The starting design is an antibody Fv set against the strands of a Neisseria phage associated protein, with CDR-H3 also reaching a helix.

Target: MNELISRINRFGARAKDEQSLLLKVGEICRDAAATWTTRKSESINHTAFTFTVKKDGLKEKVMIVL

Starting design: VH: QVQLQESGPGLVKPSETLSLTCTVSGGSVNPNINSWGWIRQPPGKGLEWIGSIYLREFTLYNPSLKSRVTISVDTSKNQFSLKMNSMTAADTAVYYCARFRTLGASGIVPTFLDNVDYWGQGTLVTVSS VL: QSALTQPPSVSGAPGQRVAISCTGSSALNFEDMNFHWYQQLPRTAPKLLIYGDSRRPSGVPDRFSGSQSGTSASLVITGLQPEDEADYFCQSFDSNSFVHVFGTGTKVTVL

Binder residues carry H: (heavy) or L: (light) and are numbered sequentially along each chain; target residues have no prefix. CDR-H2 covers M63 and V65, H:F112 pairs backbones with K61, and the light chain meets R39, K54, K59 and E60. All structures and binding outcomes here come from computation, not measurement.

The first variant is H:L55P + L:F98G. H:L55 rests on V65, and L:F98 on R39, K40, S41 and T50. Predicted association is disfavored relative to the start, which remains the working design. Proline only grazes V65 and glycine makes no lasting contact, so lost packing at either site may be responsible.

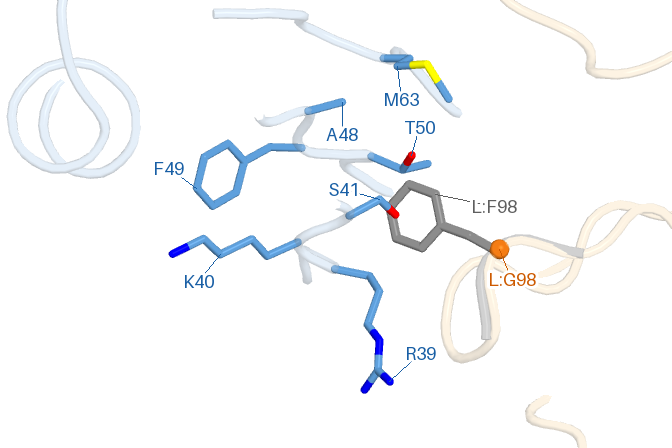
L:F98G near R39, K40, S41 and T50, with the old side chain gray, the new orange and target residues blue. Dashes in these pictures mark polar contacts in a single prediction; a bond that most other predictions lack is treated as absent in the text.

H:P110L replaces a CDR-H3 proline whose backbone hydrogen-bonds to N9. According to the prediction, this variant binds better, and it becomes the working design. Leucine lies against M63 and pairs backbones with it, while H:I108 pairs with V65. The backbone NH that proline lacks probably lets the loop align with the target strand.

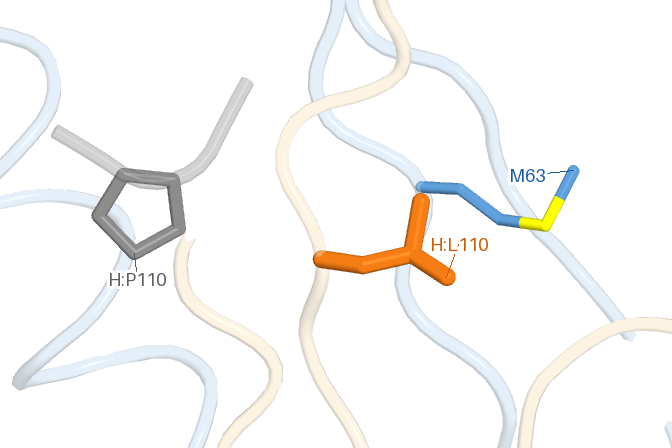
H:P110L beside M63, with the old binder laid onto the new pose.

H:T111D changes a residue that brushes I5, N9, E60, K61 and V62. Predicted affinity decreases, and the edit is dropped. Aspartate finds no stable partner, and its neighbors lose packing against A13 and M63. A negative charge near E60 may unsettle the loop.

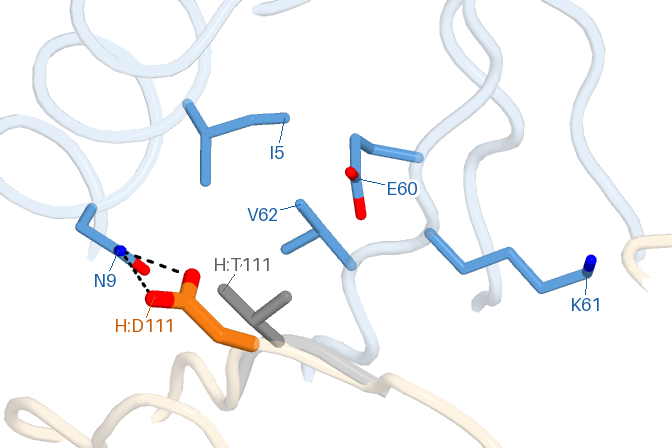
H:T111D among I5, N9, E60, K61 and V62.

H:L110Y + L:D32L alters the leucine on M63 and a CDR-L1 aspartate salt-bridged to K54. Modelled association is favored over the working design, and both edits are kept. Tyrosine preserves the M63 contacts, while L:L32 trades the salt bridge for packing against T37, R39 and T52. Threonine methyls and the arginine's aliphatic stem plausibly suit leucine, though neither edit is tested alone.

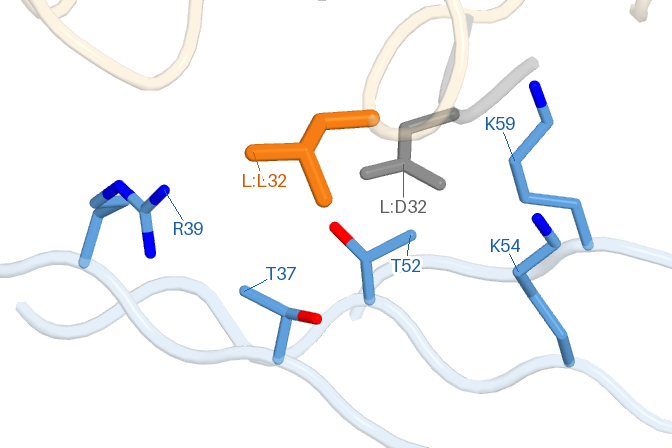
L:D32L beside T37, R39, T52 and K54.

H:I108R replaces an isoleucine that touches G12, A13 and I64 and pairs backbones with V65. The variant is predicted to bind worse and is set aside. Arginine keeps the A13 and V65 contacts and hydrogen-bonds to the A15 backbone, but gives up G12 and I64. In this version of the loop, the new bond apparently does not repay the lost packing.

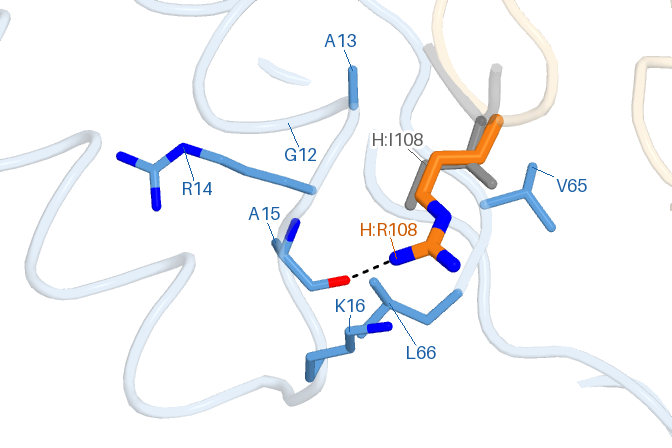
H:I108R near G12, A13, A15 and V65.

In L:E31D + L:N34D + L:F98L, the original glutamate skims T52, K54 and K59, the asparagine bonds to the K59 backbone, and the phenylalanine covers R39 to S41 and T50. Computed affinity decreases, so the working design stands. The aspartates form salt bridges with K54 and K59, while leucine retains only R39 and T50. The added charge pairs may not offset the lost packing and hydrogen bonds.

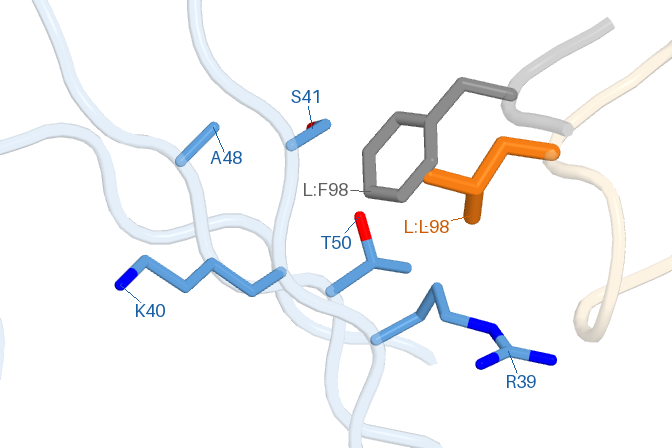
L:F98L beside R39, K40, S41 and T50.

H:I108V + H:Y110M + L:F93Y changes the isoleucine on G12, A13 and I64, the tyrosine on M63, and a phenylalanine grazing T50. Predicted association is strongly disfavored, and none is kept. Backbone pairing survives and L:Y93 reaches K61, but the edited heavy-chain residues stop packing against G12, I64 and M63. A looser CDR-H3 fit is one possible cause.

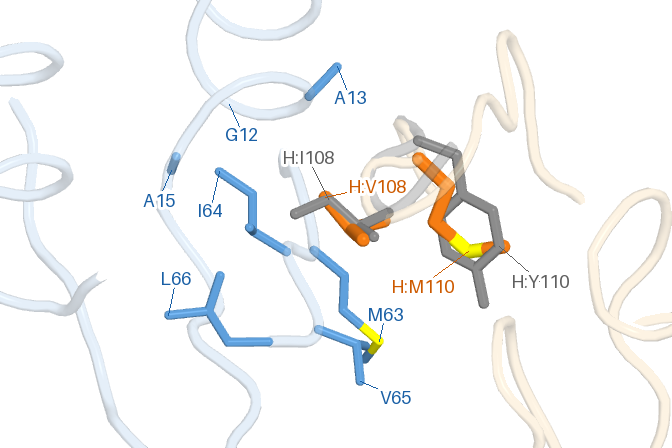
H:I108V + H:Y110M near G12, A13, M63, I64 and V65.

H:R101G + H:I108R + H:Y110L edits the same two CDR-H3 sites, plus an arginine with no steady hold on the target. According to the prediction, this variant binds far better, and it becomes the working design. H:R108 hydrogen-bonds to the backbones of G12, A13 and A15 at the helix end, where exposed carbonyls would suit its positive charge. Pairing with M63 and V65 persists, and H:F58 gains E42 and M63. Since H:I108R alone was unfavorable, a companion edit probably helps arginine settle, perhaps through flexibility at H:G101.

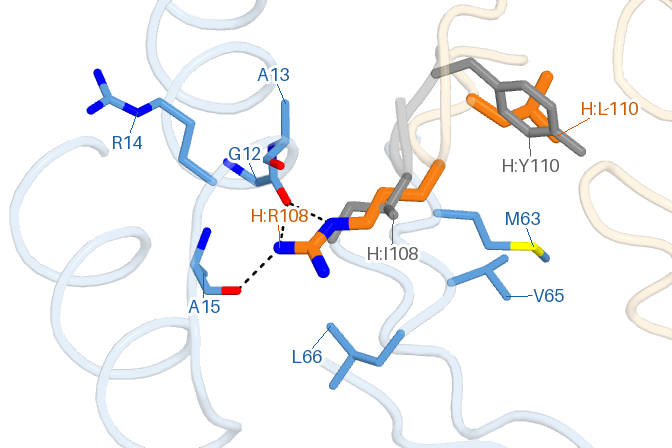
H:I108R + H:Y110L near G12, A13, A15, M63 and V65.

H:R108N + H:D114I replaces that arginine at the helix end and an aspartate salt-bridged to K61. Predicted affinity falls sharply, and both edits are dropped. Asparagine touches only N9, without the V65 pairing, and isoleucine has no lasting contact. Losing two polar anchors together likely explains the drop.

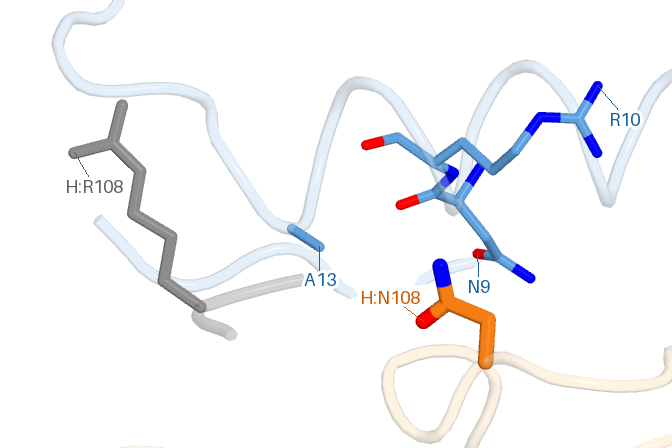
H:R108N near N9, R10 and A13, with the old binder laid onto the new pose.

H:R108I restores the starting residue at the site that bonds to G12, A13, A15 and V65. Modelled association is strongly disfavored, so arginine stays. No reliable pose emerges from which to read new contacts. Isoleucine was preferred earlier, which suggests that the choice here depends on the rest of the loop.

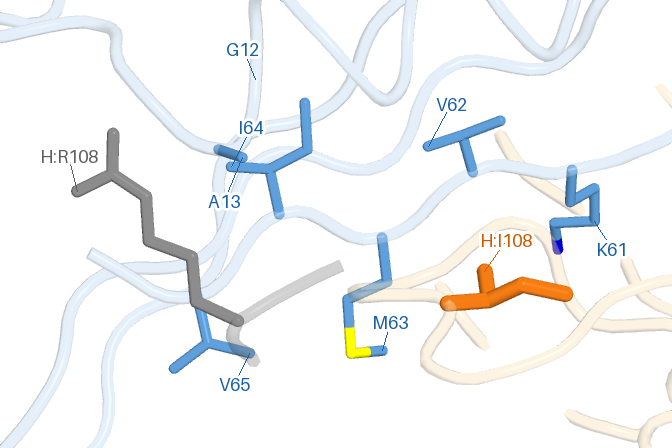
H:I108R near G12, A13, I64 and V65, with the variant laid onto the earlier design's pose.

H:L55W + L:N34R + L:S95D changes the leucine on V65, the asparagine on K59 and a serine whose backbone bonds to R39. The variant is predicted to bind far worse and is discarded. Its placement is too uncertain for contacts to explain this; crowding at V65 and repulsion from K59 are only possibilities.

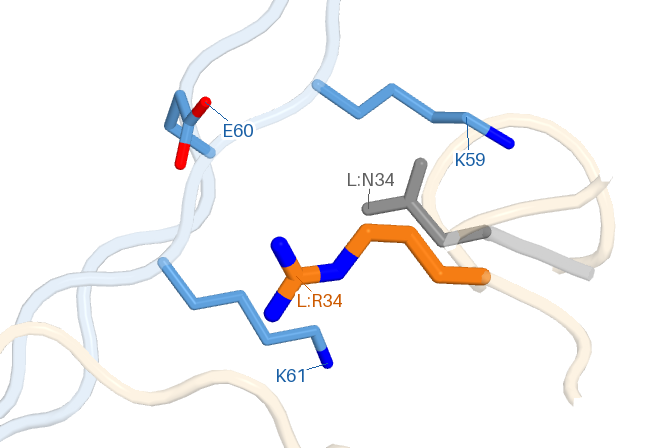
L:N34R with K59, E60 and K61.

L:S95K edits only that CDR-L3 serine beside R39. Expected affinity decreases greatly, and serine is retained. The pose is again unresolved, although a long, positive side chain could plausibly crowd or repel R39.

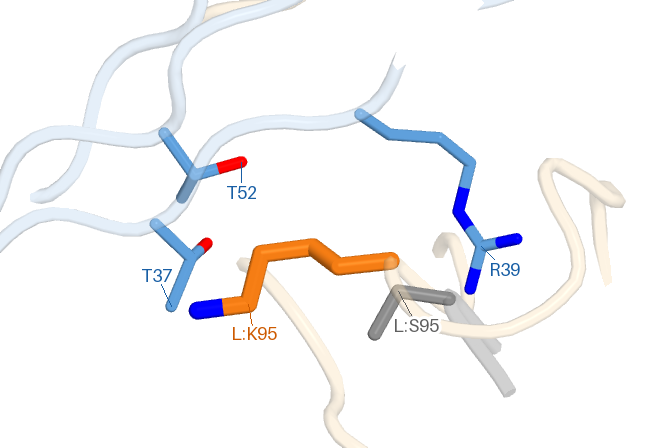
L:S95K near T37, R39 and T52, with the variant laid onto the earlier design's pose.

H:L110G removes the side chain from the residue pairing with M63. Predicted association is disfavored relative to the working design, which keeps leucine. The pairing remains, but H:R56 loses its bonds to the V65 and L66 backbones. Glycine may leave the loop too mobile to support the neighboring contacts.

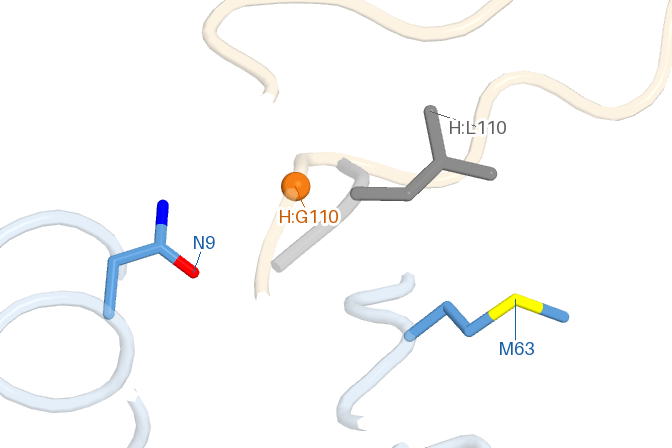
H:L110G with N9 and M63.

H:L103S + H:L110V replaces one leucine lying against E60 and another paired with M63. According to the prediction, binding is far worse, and neither edit is kept. Serine leaves E60, valine maintains the pairing, and H:R56 again loses its bonds to V65 and L66. Both the lost packing and a shift around the branched valine could contribute.

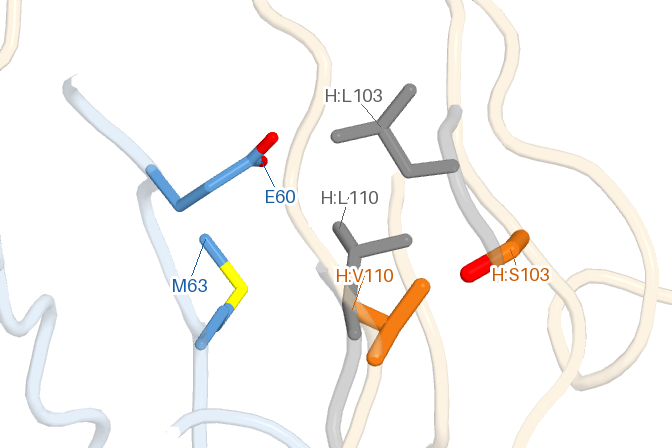
H:L103S + H:L110V with E60 and M63.

H:F58L + H:R108I changes the arginine at the helix end and a CDR-H2 ring spanning S41, E42, S43, H46, A48, M63 and V65. Computed affinity drops steeply, leaving the working design unchanged. The binder adopts a different pose, with H:L58 touching just H46 and V65 and H:I108 disengaged. H:R108I is already costly alone, so the share due to H:F58L is unclear.

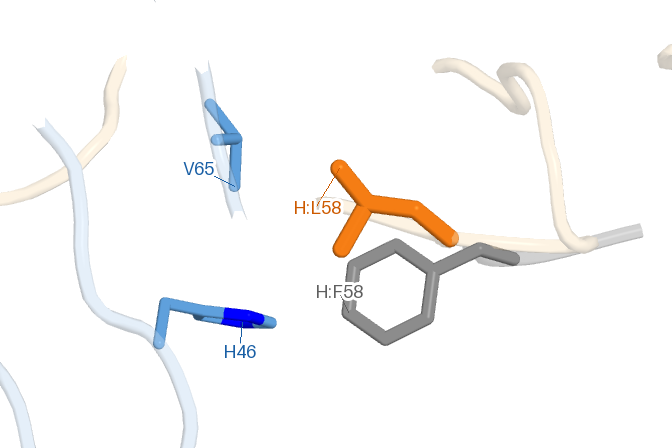
H:F58L beside H46 and V65, with the old binder laid onto the new pose.

The best design overall carries H:R101G + H:I108R + H:P110L + L:D32L. It is predicted to bind far better than the start, with a confidently modelled interface.

Final design: VH: QVQLQESGPGLVKPSETLSLTCTVSGGSVNPNINSWGWIRQPPGKGLEWIGSIYLREFTLYNPSLKSRVTISVDTSKNQFSLKMNSMTAADTAVYYCARFGTLGASGRVLTFLDNVDYWGQGTLVTVSS VL: QSALTQPPSVSGAPGQRVAISCTGSSALNFELMNFHWYQQLPRTAPKLLIYGDSRRPSGVPDRFSGSQSGTSASLVITGLQPEDEADYFCQSFDSNSFVHVFGTGTKVTVL

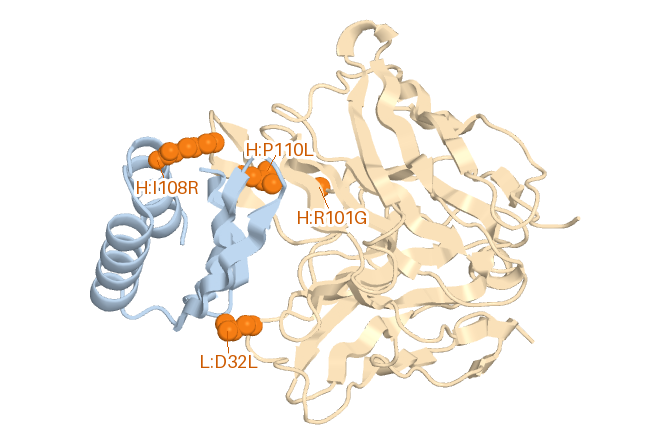
The final complex, with the target pale blue, the binder pale orange and side chains that differ from the start as orange spheres.

The predictions favor a CDR-H3 that pairs backbones with V65, M63 and K61 through H:108, H:110 and H:112. At H:110, leucine is preferred to proline or glycine. At H:108, arginine reaching the helix end is favored alongside H:G101 and H:L110, but not with H:R101 and H:Y110.

Around this core, the favored design has aromatic rings at H:F58, H:F112 and L:F98, leucines at H:103 and L:32, and acidic H:D114 facing K61. Support for these is less direct, coming from contacts and combined edits. The predictions argue against aspartate at H:111, lysine at L:95, and giving up broad packing in exchange for extra salt bridges to the target's lysines.